Nanobody substitutions against a DUF3841 domain-containing protein

The surface covered by this nanobody, on a DUF3841 domain-containing protein from Bacteroidota, was built from helices and strands rich in aromatic residues, together with loops bearing several basic side chains. All structures and outcomes here came from computed predictions of the interface, not from measurements.

Target sequence: MTLWTIQTIDWYNDFLKKGTIYVSREHIDEYYDFCLFGYNWLRNKMDSSVGKRPFQNCYPIWAWYQYKNSEKKKPDLRAVGFLRKGTRGVRIEIKKKESEVLLSDFMLWQIPYFHHDFIGRNKNERKNFSNKLEKIGMATSHIGKLPKDLRKEMIKSWDRVLDLDFNDRYFTKARKNKRIQATFWSLSIDEVVKVDEFTAR

Starting nanobody: QVQLVESGGGLVQAGGSLRLSCVVSGSVSDMAVIGWYRQAPGKQRELVAAITAIDLTYYVDSVKGRFTISKDNAKKTVYLQMNSLKPEDTADYFCNLFYLPTNLYSVWGQGTQVTVSS

Predicted complex (target, then binder):
């Protein structure tokens, strides 16, 4: 499958030097430590679907499978939000085996990322879950304080992040209109098809 | 470019309320997350609350039920309503914008001081 990853020029130069690159825990800024629960959920899903992580603190490399929609799959380098303004970066077009890549719905990923909320089949199922929390005096669905059964139910609902055919309009878009992100454990030089340098806008 | 300007800080008695505002200027995508962080003297900056483009919210346990994050898209403003304030809420409060999924891009405001007297 064809993917696009956006990285800093420094990251790319390190990649060229090493020939194969990984991301580890120290590459995640401590200001965003709240996301580590969601990352651990995702890493566990990757272990079972695309192969075991190569080392204990290995974290995913992120790429786009479908940046905007099915007609605009490649990230548009004129868009904001990739890198800080003025940063030199690269868009790397890569070819990977489908067995090495876990695809996910970007919109739904935000829910495990914040380890918050239930992804129902529809709005009513989400409301029913919220009502169960209210009955036990919980105002938010913070994962660490939930009763075991409710926590398990909520985490199980996050499997819909990986179901690209899930399209309930309360939660997400149809597959052709999703932003679809990709994660994998490593990138090797022989997987690179094209590199486009840019300066972030 | 994106700029964040905080306002609404001040001195308040314990049990009181304040509303912080973060005005966002510049181009922002639907991948952005906007959060409020705080930093007390001698402590590390910590996340307090965050809101995504799809209105998903997050709160640290110490403020749940007391603080509410919200946004007004027409005004390009994110609010932090702080109720039942305690002396331990005394800190500099910072607005932050970052982009998912990688967090390779973030912007900080200059901050606004909140002092809660006993």
């Amino acid at each position: 499958m064809t993917l696009w990853t956006i990285q800093t020029i420094d990251w790319y130069n390190d990649f060229l030097k090493k020939g194969t690159i990984y991301v580890s825990r120290e590459h995640i800024d401590e200001y965003y430590d709240f996301c580590l629960f969601g990352y651990n959920w995702l890493r566990n899903k990757m272990d079972s679907s695309v192969g075991k992580r190569p080392f204990q603190n290995c974290y995913p490399i992120w790429a786009w499978y479908q940046y905007k929609n099915s007609e605009k799959k490649k990230p548009d380098l004129r868009a904001v939000g990739f890198l800080r303004k003025g940063t030199r970066g690269v868009r790397i077009e890569i070819k990977k085996k489908e067995s090495e890549v876990l695809l996910s719905d970007f919109m739904l990923w935000q829910i495990p990322y914040f380890h918050h909320d239930f992804i129902g089949r529809n709005k009513n199922e989400r409301k029913n879950f919220s009502n169960k929390l209210e009955k036990i005096g919980m105002a938010t669905s913070h994962i660490g304080k939930l009763p075991k059964d409710l926590r398990k139910e909520m985490i199980k609902s996050w499997d819909r992040v990986l179901d690209l055919d899930f399209n309930d309009r309360y939660f997400t878009k149809a597959r052709k209109n999703k932003r679809i992100q990709a994660t994998f454990w490593s990138l090797s030089i022989d997987e690179v098809v094209k590199v486009d340098e840019f300066t972030a806008r | 470019q994106v700029q964040l300007v905080e306002s609404g800080g001040g001195l308040v008695q314990a049990g009181g309320s304040l509303r912080l505002s973060c005005v966002v200027s510049g181009s922002v995508s639907d991948m952005a997350v906007i959060g409020w962080y705080r930093q007390a003297p001698g402590k590390q900056r910590e996340l307090v609350a965050a809101i995504t483009a799809i209105d998903l919210t997050y709160y640290v346990d110490s403020v749940k039920g007391r603080f509410t994050i919200s946004k007004d898209n027409a005004k390009k403003t994110v609010y932090l309503q702080m109720n039942s304030l305690k002396p331990e809420d005394t800190a500099d409060y910072f607005c932050n914008l970052f982009y998912l999924p990688t967090n390779l891009y973030s912007v900080w405001g200059q901050g606004t001081q909140v002092t809660v007297s006993s």

Numbering ran sequentially along each chain, without an antibody scheme. At the outset, the binder's CDR1 lay against target Tyr67, Val80 and Arg179, and CDR2 covered target Met107, Gln110 and Phe114. CDR3 reached target Trp62, Trp64 and the Gly81 to Arg84 loop, while the framework met target Tyr31 and Phe34. Each variant was made from, and compared with, the incumbent, meaning the best design up to that point.

1. The predicted outcome of p.Asp55Gly for engagement of the target was essentially no change. Neither aspartate nor glycine made a lasting target contact from this CDR2 position, which suggested that the carboxylate contributed little. The starting design remained the incumbent.

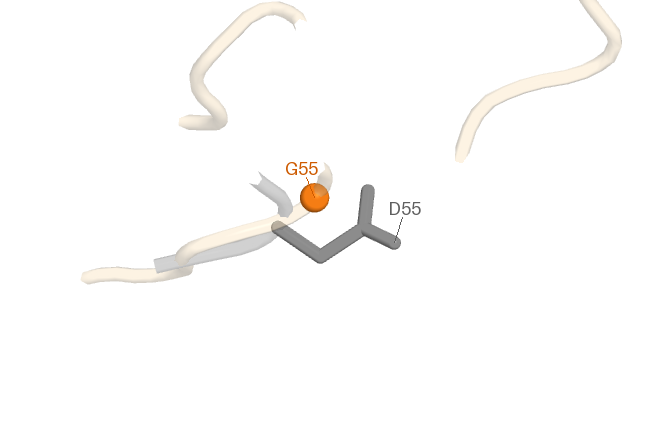
The p.Asp55Gly site, with no target residue near enough to draw; close-ups show the old side chain in gray, the new in orange and target residues in blue. Throughout, dashed lines are the polar contacts of just the one model drawn; the text goes by what most predictions agree on, which may be fewer bonds.

2. The model suggested that p.Ser29Arg left affinity for the target lower than before. In CDR1, serine had only grazed target Val80, whereas arginine hydrogen-bonded to target Tyr67 and the backbone of Val80 and Gly81. It also brought positive charge near target Arg179, a cost that may have outweighed those bonds. Serine was kept.

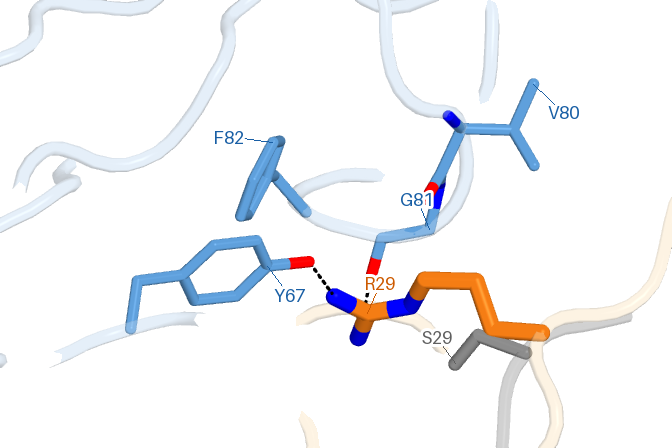
The p.Ser29Arg site with target Tyr67, Val80, Gly81 and Phe82.

3. Predicted affinity after p.Val28Met was about the same. Both side chains merely brushed target Val80 from CDR1, so the extra length found little to cover. Binder Lys64 gained a hydrogen bond to target Ser141, without evident benefit, and the incumbent stood.

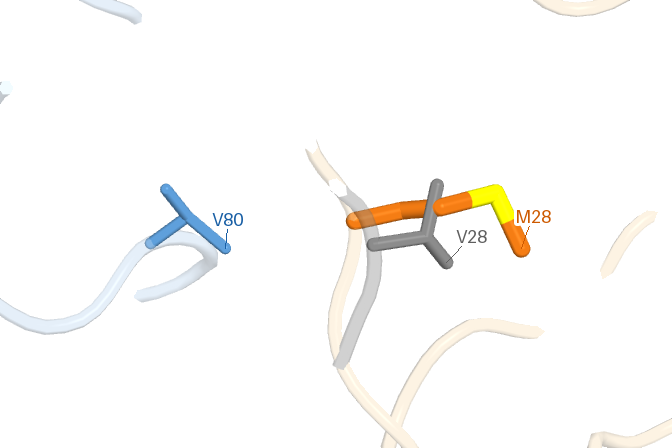
The p.Val28Met site beside target Val80.

4. The computed outcome of p.Met31Arg was an improvement in engagement. Methionine in CDR1 had rested against target Trp64, Tyr67, Phe106 and Arg179. Arginine kept these contacts, reached target Phe82, and hydrogen-bonded to target Tyr67 and the Gly81 backbone. Its long stem probably stood in for methionine while its polar tip added enough to offset the like charge of target Arg179. This variant became the incumbent.

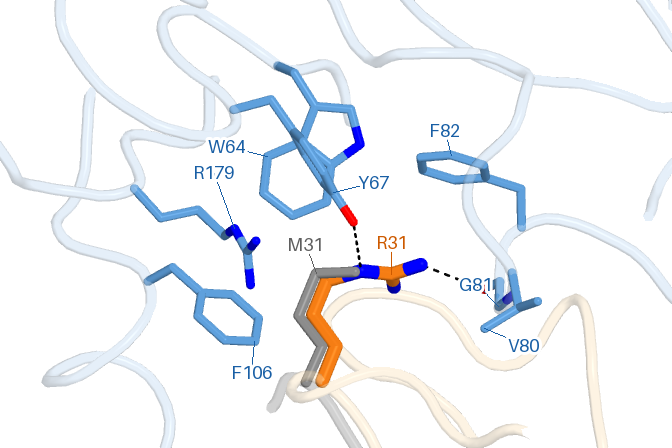
The p.Met31Arg site among target Trp64, Tyr67, Gly81, Phe82, Phe106 and Arg179.

5. The model suggested that p.Ser29Arg + p.Leu104Phe + p.Tyr105Phe lowered affinity. Binder position 29 still touched target Val80. In CDR3, position 104 lost its faint contacts, and position 105 lost target Phe82. Hydrogen bonds from binder Arg31 to target Tyr67 and from the binder's Pro101 backbone to target Tyr39 also vanished. No single substitution could be blamed, and none was retained.

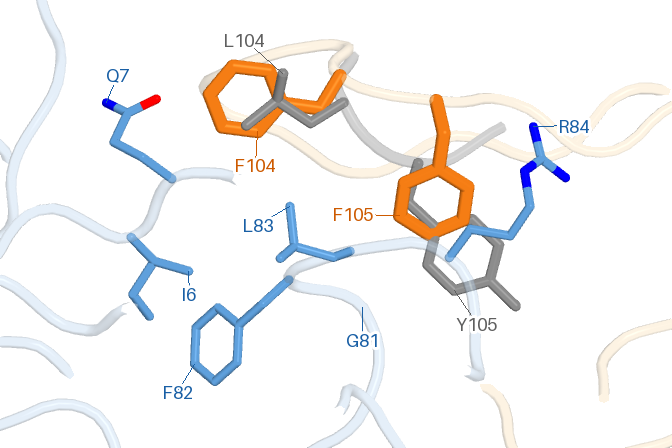
The p.Leu104Phe + p.Tyr105Phe sites with target Ile6, Gln7 and Gly81 to Arg84.

6. Predicted affinity after p.Arg31Glu was reduced. Glutamate formed a salt bridge with target Arg179 but gave up arginine's hydrogen bonds and its packing against target Trp64, Tyr67 and Phe82. Reach and hydrogen bonding apparently mattered more here than complementary charge, and arginine stayed.

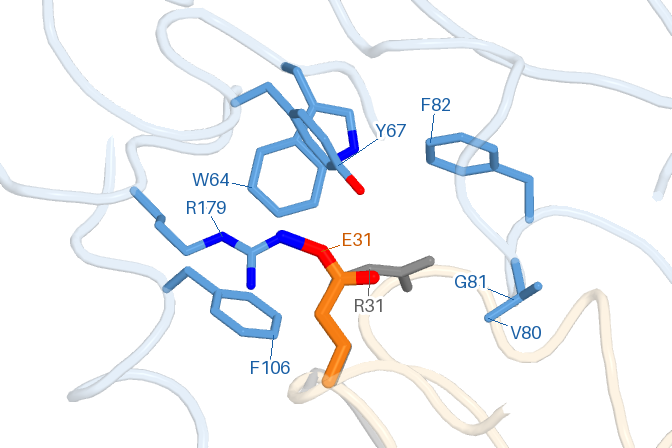
The p.Arg31Glu site among target Trp64, Tyr67, Phe82, Phe106 and Arg179.

7. The predicted outcome of p.Pro101Gly was a large loss of engagement. This CDR3 proline had packed against target Trp62 and Trp64, with its backbone hydrogen-bonded to target Tyr39. Glycine scarcely reached the tryptophans, and binder Arg31 lost hold of target Tyr67. Removing the ring probably cost both packing and loop rigidity, and the variant was dropped.

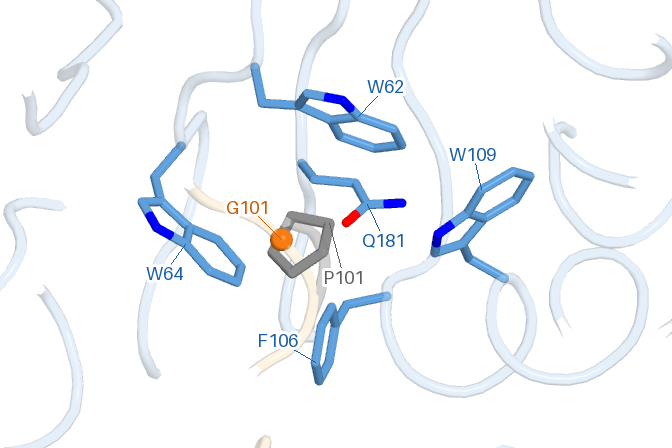
The p.Pro101Gly site with target Trp62, Trp64 and Phe106.

8. The model suggested that p.Pro101Ile left affinity far lower than before. Isoleucine did pack against target Trp62, Trp64 and Phe106, but the backbone bond to target Tyr39 was gone, as was the bond from binder Arg31 to target Tyr67. Hydrophobic bulk seemed unable to replace proline's shape and backbone constraint. Proline stayed.

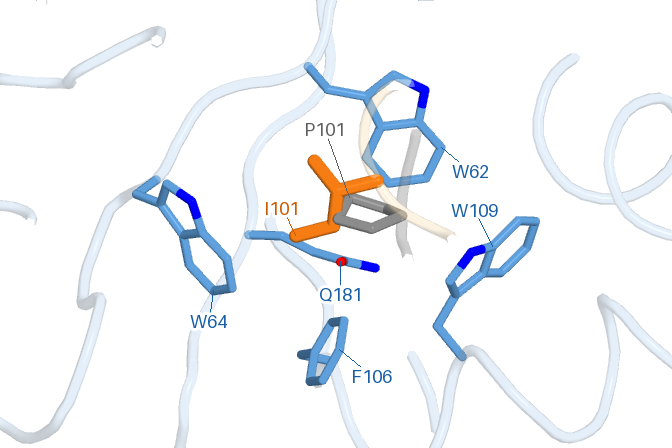
The p.Pro101Ile site with target Trp62, Trp64 and Phe106.

9. Predicted affinity after p.Thr52Asn was improved. In CDR2, asparagine preserved threonine's hydrogen bond to target Gln110 and its contact with Phe114, although packing on Gln110 was lost. Nearby, binder Leu56 gained contact with target His115, and the backbone of binder Thr57 hydrogen-bonded to that histidine. The benefit may therefore have come from how the whole loop settled. This variant became the incumbent.

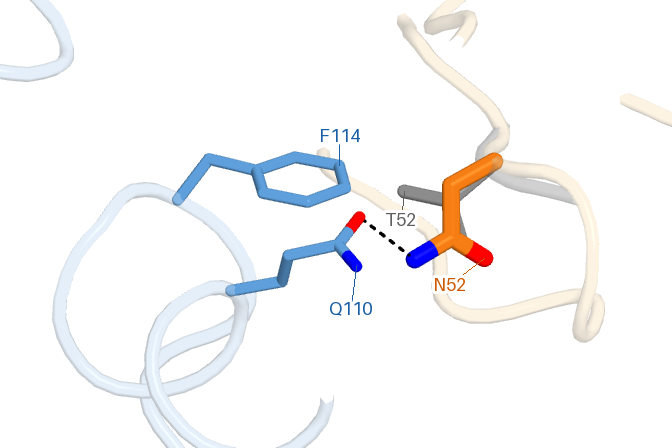
The p.Thr52Asn site with target Gln110 and Phe114.

10. The computed outcome of p.Tyr58His + p.Tyr99Arg + p.Thr102Val was a large loss of engagement. Histidine in CDR2 added a hydrogen bond to the target's Phe114 backbone, and arginine in CDR3 bonded to the backbone of target Gly81 and Phe82. However, valine lost threonine's contact with target Trp62, and binder Arg31 no longer packed against target Tyr67. The lost packing may have outweighed the new bonds, though individual effects could not be separated. The incumbent stood.

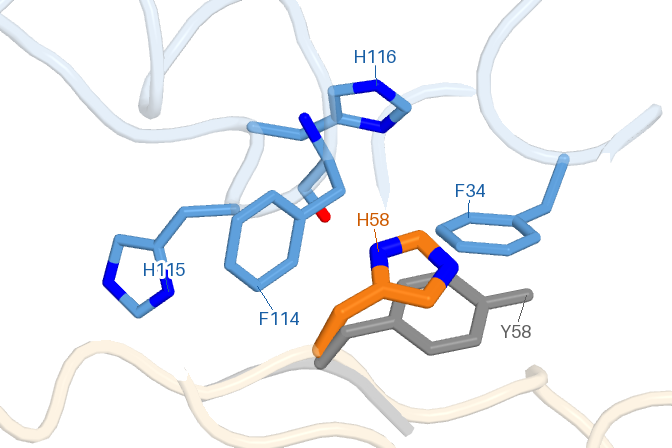
The p.Tyr58His site with target Phe34, Phe114, His115 and His116.

11. The model suggested that p.Leu56Trp + p.Tyr99Thr + p.Asn103Arg left affinity higher than before. Where leucine in CDR2 had touched only target His115, tryptophan also spread across Met107, Gln110, Ile111 and Phe171. In CDR3, threonine kept the contact with target Gly81 and added a hydrogen bond to its backbone, while position 103 remained marginal. The broad indole was a plausible contributor, but no variant isolated it. All three substitutions entered the incumbent.

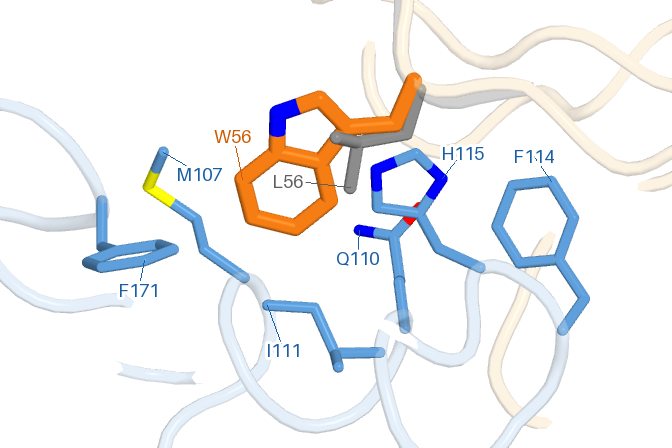
The p.Leu56Trp site with target Met107, Gln110, Ile111, His115 and Phe171.

12. Predicted affinity after p.Arg103Lys was essentially unchanged. Arginine had skimmed target Phe34 and Tyr113, whereas lysine lay against target Asp29 and hydrogen-bonded to Tyr113. The closer contacts brought no clear advantage, suggesting that either basic residue suited this CDR3 position. Arginine was kept.

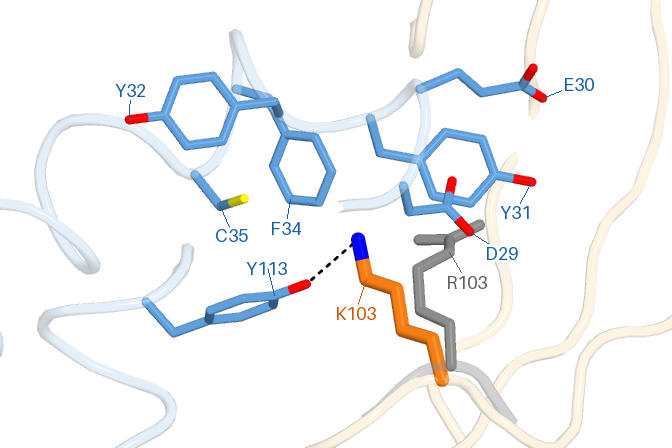
The p.Arg103Lys site with target Asp29, Phe34 and Tyr113.

13. The predicted outcome of p.Ser29Ala + p.Asp30Asn + p.Asn52Gly was a large loss of engagement. In the incumbent, these CDR1 and CDR2 positions had supplied packing on target Val80, a salt bridge to target Arg179 and a hydrogen bond to target Gln110, respectively. The variant could not be placed reliably on the target, so its contacts offered no explanation. It was discarded.

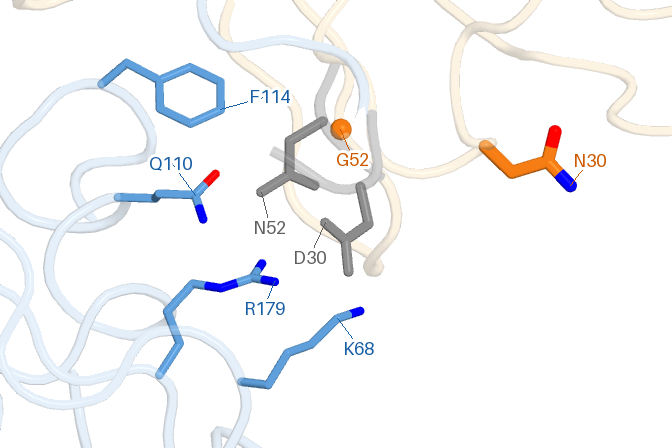
The p.Asp30Asn + p.Asn52Gly sites, laid onto the earlier design's pose, with target Lys68, Gln110, Phe114 and Arg179.

14. The model suggested that p.Pro101Tyr left affinity far lower. Proline had sat against target Trp62 and Trp64, but with tyrosine no dependable binding arrangement emerged. Taken with glycine and isoleucine, this pointed to a need for proline's compact, constrained ring. The incumbent stood.

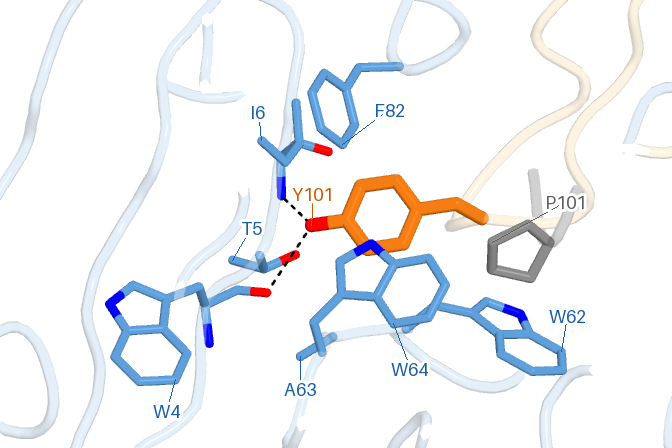
The p.Pro101Tyr site with target Trp4, Trp62, Trp64 and Phe82.

15. Predicted affinity after p.Asn52Thr was reduced. This reversion kept the hydrogen bond to target Gln110 and restored packing against it, while binder Gln1 lost its bond to the target's Lys85 backbone. The local contacts did not explain the decline, but asparagine had now been preferred in two backgrounds, and it stayed.

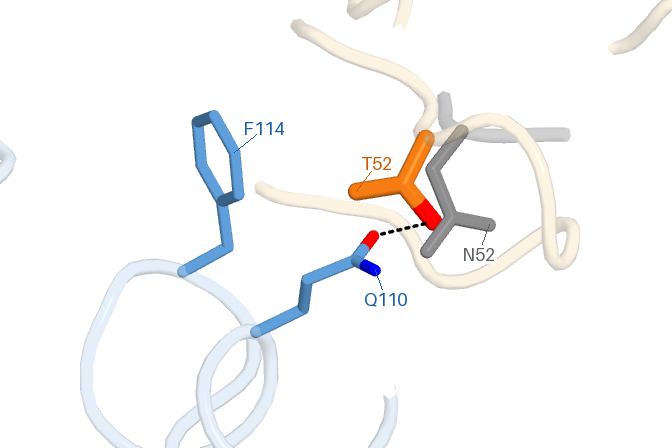
The p.Asn52Thr site with target Gln110 and Phe114.

16. The computed outcome of p.Tyr105Arg was a large loss of engagement. This CDR3 tyrosine had lain along target Gly81, Phe82, Leu83 and Arg84, of which arginine retained only Leu83. Binder Gln1 and Arg31 also lost their hydrogen bonds to target Lys85 and Tyr67, respectively. A flat ring probably fitted this basic loop better than a flexible cation did. Tyrosine was kept.

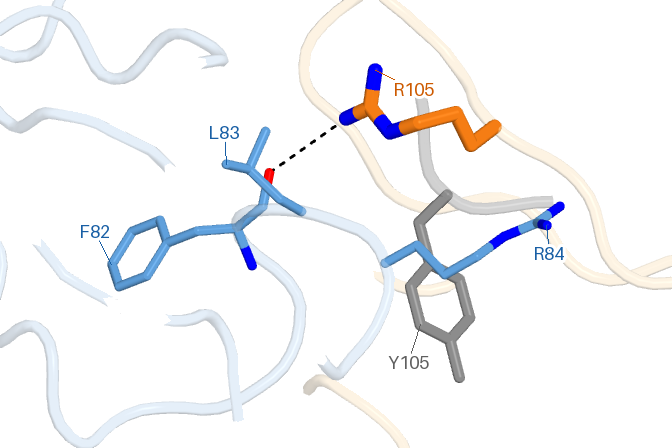
The p.Tyr105Arg site, with the old binder laid onto the new pose, beside target Phe82, Leu83 and Arg84.

17. The model suggested that p.Asp30Tyr left affinity about where it was. In CDR1, the salt bridge to target Arg179 gave way to a hydrogen bond with it and packing against target Tyr67, Phe106 and Arg179. Neighbouring binder Arg31 lost packing on target Tyr67 and Arg179 but escaped the like charge. Gains and losses seemingly cancelled, and aspartate stayed.

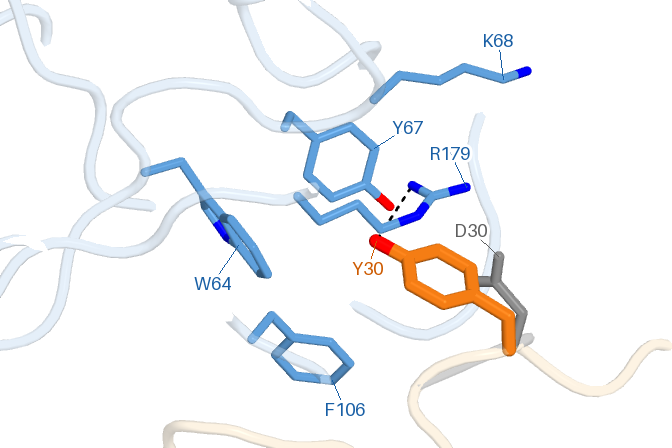
The p.Asp30Tyr site with target Tyr67, Phe106 and Arg179.

The best design overall was variant 11, carrying p.Met31Arg + p.Thr52Asn + p.Leu56Trp + p.Tyr99Thr + p.Asn103Arg. Its predicted engagement was far better than that of the starting nanobody, and its interface was modelled with confidence.

Final nanobody: QVQLVESGGGLVQAGGSLRLSCVVSGSVSDRAVIGWYRQAPGKQRELVAAINAIDWTYYVDSVKGRFTISKDNAKKTVYLQMNSLKPEDTADYFCNLFTLPTRLYSVWGQGTQVTVSS

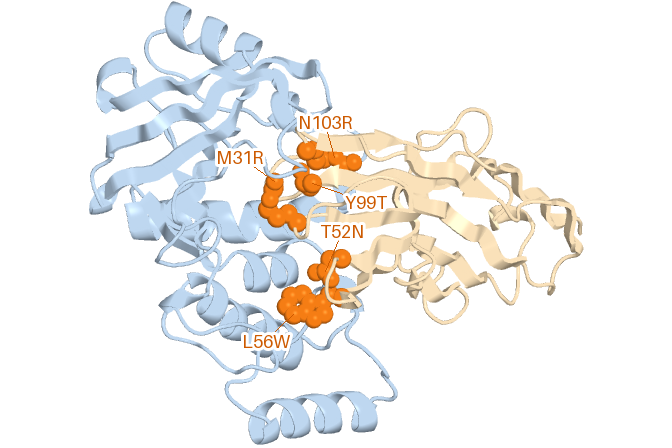
The whole final complex, with the target in pale blue, the binder in pale orange and side chains that differ from the start as orange spheres.

For this target, the predictions favored a CDR3 with proline at 101 against target Trp62 and Trp64, and tyrosine at 105 along the target's Gly81 to Arg84 loop. In CDR1 they favored arginine at 31, long enough to pack among aromatics while hydrogen-bonding to target Tyr67 and Gly81. In CDR2 they favored asparagine at 52, beside target Gln110. Tryptophan at 56, threonine at 99 and arginine at 103 were supported only as a set, with lysine serving about equally at 103. Binder positions 28, 30 and 55 tolerated the single substitutions tried. The predictions argued against replacing binder Pro101, putting arginine at 29 or 105, or trading the packing and hydrogen bonds at 31 for a salt bridge.